Student: Which surface of the target, a bacterial o-succinylbenzoate synthase, does this 69-residue minibinder cover?

Tutor: It lies along a strand near the enzyme's C-terminus, beside some neighboring helix and loop residues. The structures and the effects on binding are all computational predictions, not experimental measurements.

Student: Here is the target sequence: MKVVSRLKIESVTIRRMGMTMKNPFTTSFGTIHQRDFLLATVQDELGNEGWGESVAFTYPWYSEETTETCIHMLRDFLIPAVLGKTIEHPDEVNEFFAPIRKNNMAKSTIEGAVWDLYAKRHDMSLAEALGGERDHIEVGISIGIEERVEDLLANVKGFIDEGYKRIKVKIKPGQDVEVIRAIRNEFPDVPLMADANSAYTLDDAEVLKELDQFNLMMIEQPLASDDIIDHAKLQRQMSTPICLDESIHSLEDTRKAVELGSCRIINIKIGRVGGLTEAKKIHDYCAAKGIDVWCGGMLESGIGRAHNVALTTLPNFTLPGDTAGSSRYWDQDIIKPEVVAENGYITVPNEAGIGYKTDIEAIDQFTVDKWVFRAE

And here is the starting binder: RFAVEIEKSVHDADGAFLASFLIALDGDGILRQRITRLVSDDRRTMTITTETFYDDGSVETETVIIPLN

A model of the two together, with the target as the first chain:
């Protein structure tokens, strides 16, 4: 007899976290030295707990969501929608959230915690609970542009020698064709992609078409961060696959982009699409349509990083992701052991849930604000 | 025990705990308890002050000092 184990959401804890980054991160709003983000803990009626993370930033440089907007939505709308509810599967969380429009990063905070809780309750790893098939995931690396071409090429060679499976380089108008040419002249066969961060318009189509000669894996989000239509016009003019990032918030956006021919690759970020259930639906749709996917990063702590590791075990994550080891970002992470990348791979843990133990002492040390909500 | 708890924590520049301030609300949003934790200047003790708020408007205060080393 199969026992269907229902779980009741008895409490939700939200923590506002401040963690100093090893390397400051520059945005359109300035340089960030401390990652300001949220953790969620969901407890069931048996005292099991699951962990989730908000990937929003202090400022809205990536999307409209911020840590402050996530706090508001969590406290006033999302937590009340799930507190005291009984579920059989994490997919049901989105049903409770359906009346609440958008706010994907806030939604994914709780939804990710419920997935971790569910996996622990059923004595499965999160990867196993999602239907993942890999024991190891491939890791790519992002490289900044160097003033001297010799330094750029040395960095590329160093990362190839370290075993990274894909090199990503940032491009922008005026720093595109010659940068890529320099790399390709030295490394004709390295898996290489460009990240454009919405820096181009359709008026730049001829420059972007010049990149076709370099056999890039993809060009990521060349046009406006909310665009699907103009990307379709651009993709028809060039052979290099377009990868969409910011334009994709849902399975519905995915369907539209694929039907219009706006991309051949999608960067899936759990927070951007509202959680693991939607991320898996996008993955499955893309698999059926021959669209490759990879998992992008949002400067996650160890909890969010572990969620990315688990998601990337799904079979259509066929391209190396941005999930690097914790030591590239943090002197001290909040899980034990931390996520480690070796020779371009991360080993997927087998333990229940996210598969890493939370370091509650470190979490408490980095907690600035804490809210606990309990069902009656 | 309480429907909602809200806590702010303060740390020094090295990340060591200095203080926390917690309030607890019942299901109607009424303040029932406040707990303050303050680490002493020499880091050898913590003072914990608990205020309990009752329906009649009275407040009961308890203070405990615990060693940290």
């Amino acid at each position: 007899m199969k026992v269907v184990s229902r779980l009741k959401i008895e409490s939700v804890t939200i923590r506002r976290m401040g963690m100093t980054m090893k390397n400051p991160f520059t945005t359109s709003f300035g340089t960030i030295h401390q990652r300001d983000f949220l953790l969620a803990t969901v407890q069931d009626e048996l005292g099991n707990e699951g962990w989730g993370e908000s990937v929003a930033f202090t400022y809205p440089w990536y999307s409209e969501e911020t840590t402050e907007t996530c706090i508001h939505m969590l406290r006033d709308f999302l937590i009340p929608a799930v507190l005291g509810k009984t579920i059989e599967h994490p997919d049901e969380v989105n049903e409770f959230f359906a009346p609440i429009r958008k706010n994907n990063m806030a939604k994914s905070t709780i939804e990710g915690a419920v997935w971790d809780l569910y996996a622990k309750r059923h004595d499965m790893s999160l990867a196993e609970a999602l239907g993942g098939e890999r024991d190891h995931i491939e890791v790519g690396i992002s490289i900044g542009i160097e003033e001297r071409v010799e330094d750029l090429l040395a960095n590329v060679k160093g990362f190839i020698d370290e075993g990274y499976k894909r090199i990503k380089v940032k491009i922008k108008p005026g720093q595109d064709v010659e940068v890529i040419r320099a790399i390709r002249n030295e490394f004709p066969d390295v898996p290489l992609m460009a990240d454009a961060n919405s820096a181009y318009t359709l008026d730049d189509a001829e420059v972007l078409k010049e990149l076709d000669q370099f056999n890039l894996m993809m060009i990521e989000q060349p046009l406006a961060s909310d665009d699907i239509i103009d990307h379709a016009k651009l993709q028809r003019q060039m052979s290099t696959p377009i990868c969409l990032d910011e334009s994709i918030h849902s399975l519905e956006d995915t369907r539209k982009a694929v039907e219009l021919g706006s991309c051949r690759i999608i960067n899936i970020k759990i927070g951007r699409v509202g959680g693991l259930t939607e991320a898996k639906k996008i993955h499955d749709y893309c698999a059926a349509k021959g669209i490759d996917v990879w998992c992008g990063g949002m400067l996650e702590s160890g909890i969010g990083r572990a969620h990315n590791v688990a998601l990337t075990t799904l079979p259509n994550f066929t391209l190396p992701g941005d999930t690097a080891g914790s030591s590239r970002y943090w002197d001290q992470d909040i899980i034990k052991p931390e996520v480690v990348a070796e020779n371009g791979y991360i080993t997927v843990p087998n333990e229940a849930g996210i598969g890493y133990k939370t370091d509650i002492e470190a979490i408490d040390q980095f907690t600035v604000d804490k809210w606990v909500f309990r069902a009656e | 025990r309480f429907a909602v708890e809200i806590e702010k924590s303060v740390h020094d520049a090295d990340g060591a705990f200095l203080a926390s301030f917690l309030i607890a609300l019942d299901g109607d949003g009424i303040l029932r308890q406040r707990i303050t934790r303050l680490v002493s200047d020499d880091r050898r003790t913590m003072t914990i002050t608990t205020e309990t708020f009752y329906d009649d408007g009275s407040v009961e205060t308890e203070t405990v000092i615990i060693p940290l080393n």

How do they fit together?

Tutor: The binder's first strand pairs with the target strand. Binder A3, E5, E7 and S9 form backbone hydrogen bonds with target R374, V372, K370 and V368, respectively. Binder V4 and I6 rest against target F373 and W371, while binder E5 and K8 form salt bridges with target R374 and D369. Each variant is compared with the baseline, the best design so far.

Student: What does E7W do?

Tutor: Binder E7 sits in the paired strand, bonded through its backbone to target K370. Tryptophan here is expected to reduce affinity, so E7 stays. The variant has no reliable pose, which leaves its contacts unknown. Losing a negative charge near the target lysine may contribute.

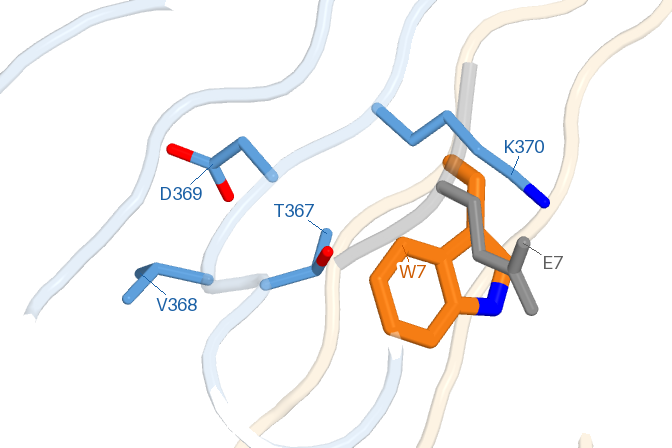
E7W with target T367, V368, D369 and K370, showing the old side chain in gray, the new one in orange and target residues in blue. These views use one predicted model apiece and draw its polar contacts as dashes; the text follows the consensus of the predictions, so the two can differ.

Student: And I6H, one position earlier?

Tutor: Binder I6 leans on target W371. The edit is expected to enhance affinity, and it joins the baseline. H6 still lies against W371 and adds a hydrogen bond to target D369, although binder E5 stops packing against target V372. Histidine's flat, polar ring plausibly suits a spot with both an aromatic and an acidic neighbor.

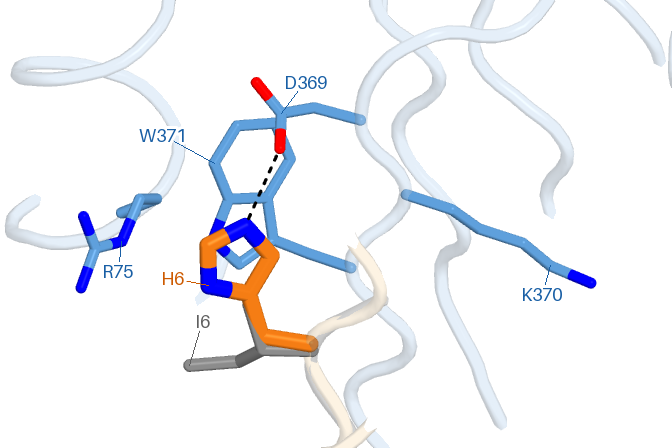
I6H with target R75, D369, K370 and W371.

Student: What about F2W?

Tutor: In this baseline, binder F2, at the start of the strand, touches target P80 and L83. Predicted affinity is about the same with tryptophan, so F2 remains. W2 makes a backbone hydrogen bond to target R374 in place of that packing, and the gain and loss may roughly cancel.

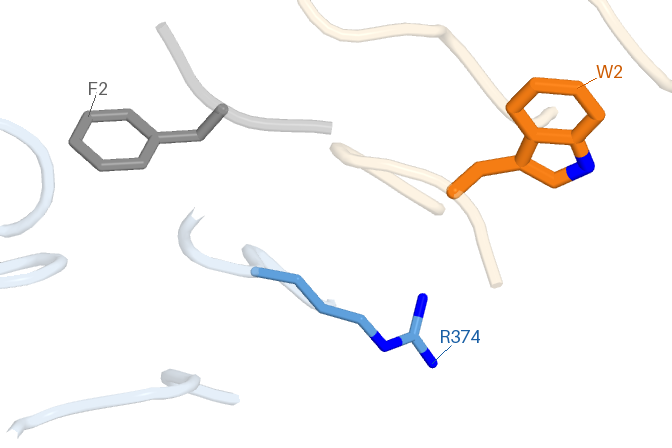
F2W with target R374, the old binder laid onto the new pose.

Student: How does S9I fare?

Tutor: Binder S9, farther along the strand, touches target V368 and pairs with its backbone. Isoleucine is expected to enhance affinity greatly and is carried forward. I9 keeps those interactions and also packs against target T367, while binder H11 gains contact with target Q365. A larger nonpolar side chain probably covers this patch better, and beta-branched residues generally favor strands.

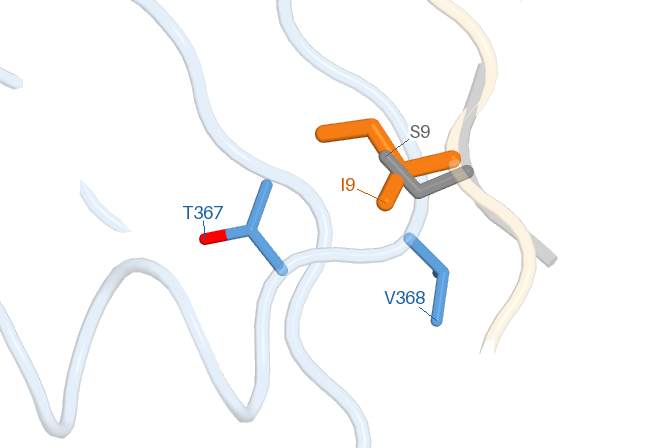
S9I with target T367 and V368.

Student: What happens with A3E?

Tutor: Binder A3 pairs with the backbone of target R374. Expected affinity hardly changes, and the baseline keeps alanine. E3 makes the same backbone bond, with no salt bridge to the arginine. Placing opposite charges on paired residues does not ensure that their side chains meet.

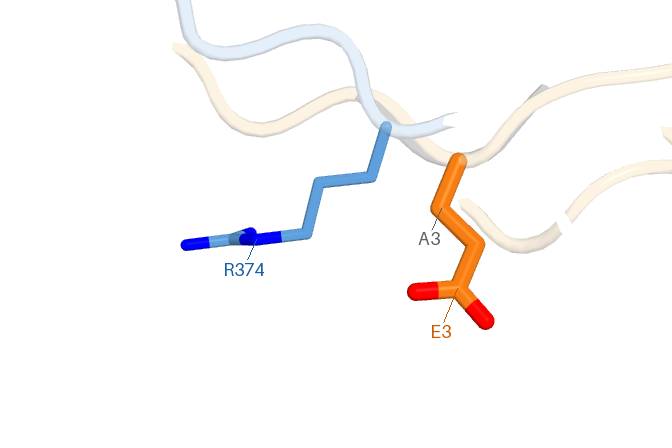
A3E with target R374.

Student: And F2M?

Tutor: Binder F2 now nestles against target P80, L83 and F373. With methionine, the prediction is enhanced affinity, so F2M enters the baseline. M2 touches the same residues, and binder R1 gains a backbone hydrogen bond with target E376. Perhaps the flexible side chain fits this hydrophobic patch while letting the strand pairing extend.

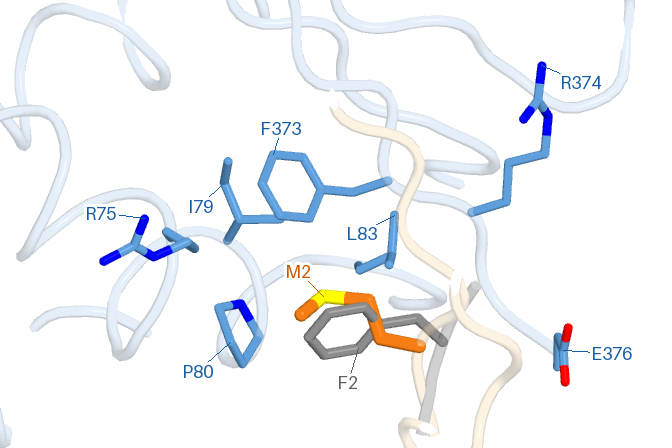
F2M with target R75, I79, P80, L83, F373, R374 and E376.

Student: What does H11S do?

Tutor: Binder H11, toward the strand's far end, hydrogen-bonds to the backbone of target Q365. The swap is expected to reduce affinity, and H11 is retained. S11 makes no consistent contact with the target, probably because serine is too short to span the gap.

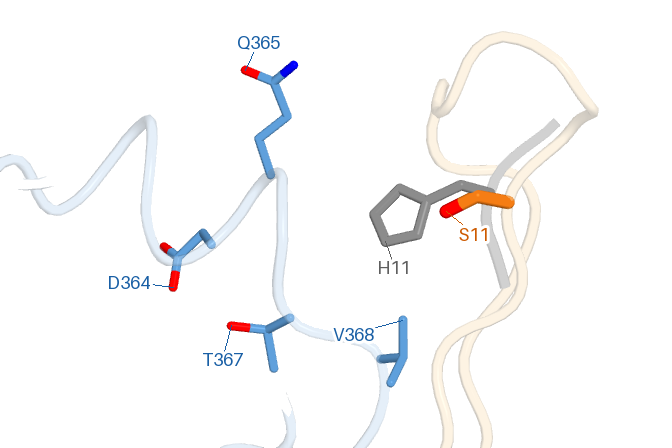
H11S with target D364, Q365, T367 and V368.

Student: How about E7F?

Tutor: Binder E7 still has its backbone bond to target K370. A large reduction in affinity is expected, so the baseline stands. F7 keeps that bond and even packs against K370, so the contacts alone do not explain the result. The added packing may be poor compensation for the lost charge.

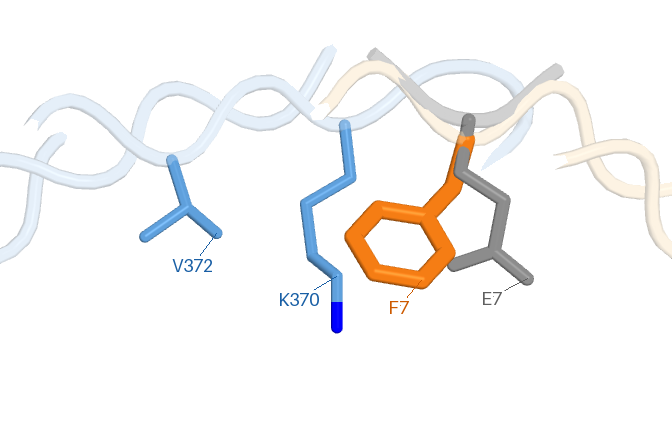
E7F with target K370 and V372.

Student: And E7R?

Tutor: This replaces the same glutamate opposite target K370. Arginine is expected to reduce affinity and is not adopted. R7 preserves the backbone bond, but its positive charge may be unwelcome beside the lysine.

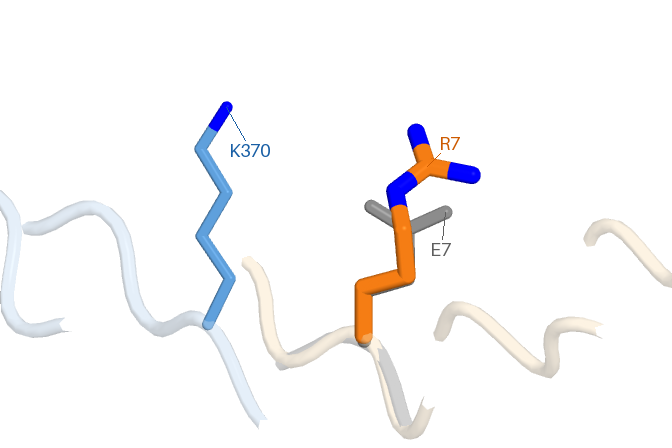
E7R with target K370.

Student: What comes of G15H?

Tutor: Binder G15 sits in a loop and only grazes target Q365. The edit is expected to reduce affinity sharply, so glycine stays. The variant cannot be placed on the target with confidence, making any explanation tentative. The loop may need a backbone shape that glycine adopts easily, or there may be little room for a side chain.

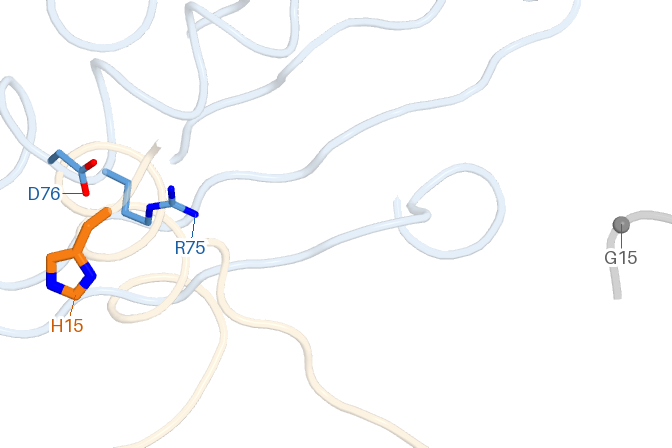
G15H with target R75 and D76, the variant laid onto the earlier design's pose.

Student: What about I9E?

Tutor: Binder I9 covers target T367 and V368 and pairs with the V368 backbone. Predicted affinity falls steeply with glutamate, and I9 is kept. E9 holds the backbone bond but loses the packing, and binder H11 loses its bond to target Q365. Binder H6 gains a hydrogen bond to target W371 and binder K8 packs against target D369, apparently without making up the difference. Together with S9I, this suggests that position 9 benefits from nonpolar bulk.

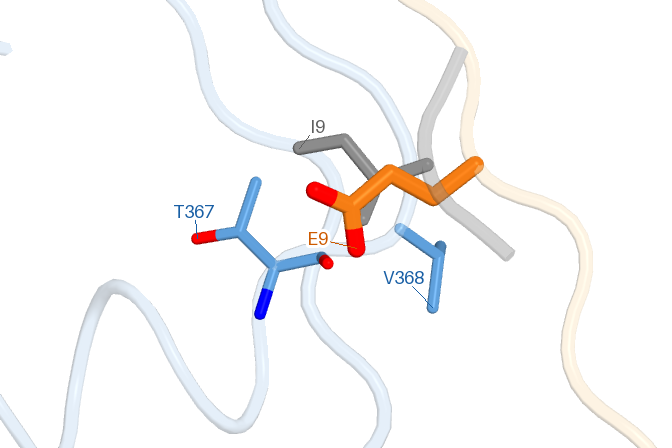
I9E with target T367 and V368.

Student: How does E7K compare?

Tutor: Binder E7 meets target K370 backbone to backbone. Lysine is expected to reduce affinity, leaving the baseline unchanged. K7 retains the backbone bond. Every replacement tried here removes a negative charge, so a longer-range attraction to K370 could account for them all, though no salt bridge appears in the model.

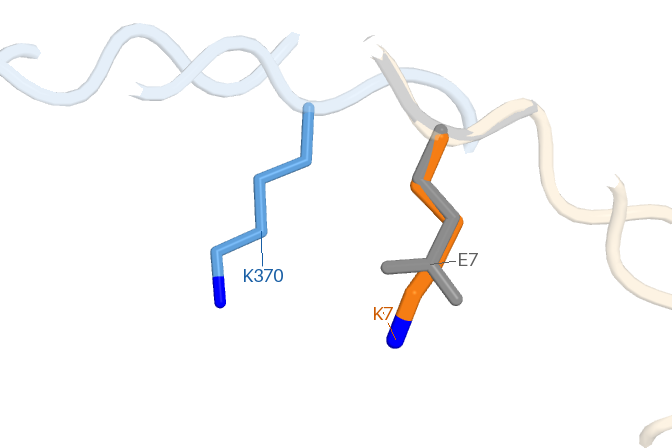
E7K with target K370.

Student: And H11E?

Tutor: Binder H11 supplies the hydrogen bond to the backbone of target Q365. This edit is expected to reduce affinity greatly, so histidine stays. E11 only brushes target Q365 and T367. Histidine may combine reach with the ability to donate a hydrogen bond: serine lacks the first, and charged glutamate lacks the second. Nearby target D364 might also repel glutamate.

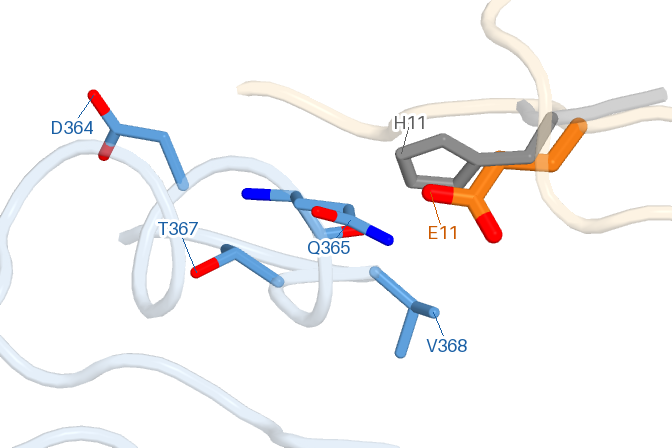
H11E with target D364, Q365, T367 and V368.

Student: Which design ranks best overall?

Tutor: The one carrying F2M/I6H/S9I. Together, these edits are expected to enhance affinity greatly over the start, and the interface is predicted with confidence. Its sequence is: RMAVEHEKIVHDADGAFLASFLIALDGDGILRQRITRLVSDDRRTMTITTETFYDDGSVETETVIIPLN

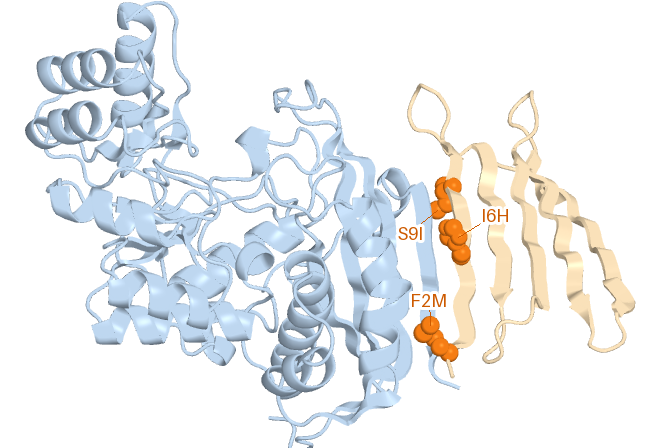
The whole final complex, with the target pale blue, the binder pale orange and the F2M/I6H/S9I side chains as orange spheres.

Student: So what does this target want from a binder?

Tutor: The predictions favor a strand paired with the target backbone from V368 to E376, through binder positions 1, 3, 5, 7 and 9. Along it, they favor flexible, nonpolar M2 against target P80, L83 and F373; a polar ring at position 6 beside target D369 and W371; and especially branched, nonpolar I9 over target T367 and V368. Binder V4 against target F373 and the salt bridges from binder E5 and K8 persist, though no variant tests them.

They also favor keeping the binder's acidic E7 opposite target K370, H11 within reach of the target Q365 backbone, and glycine at loop position 15. The choices to avoid are aromatic or positive side chains at 7, glutamate at 9, serine or glutamate at 11, and histidine at 15.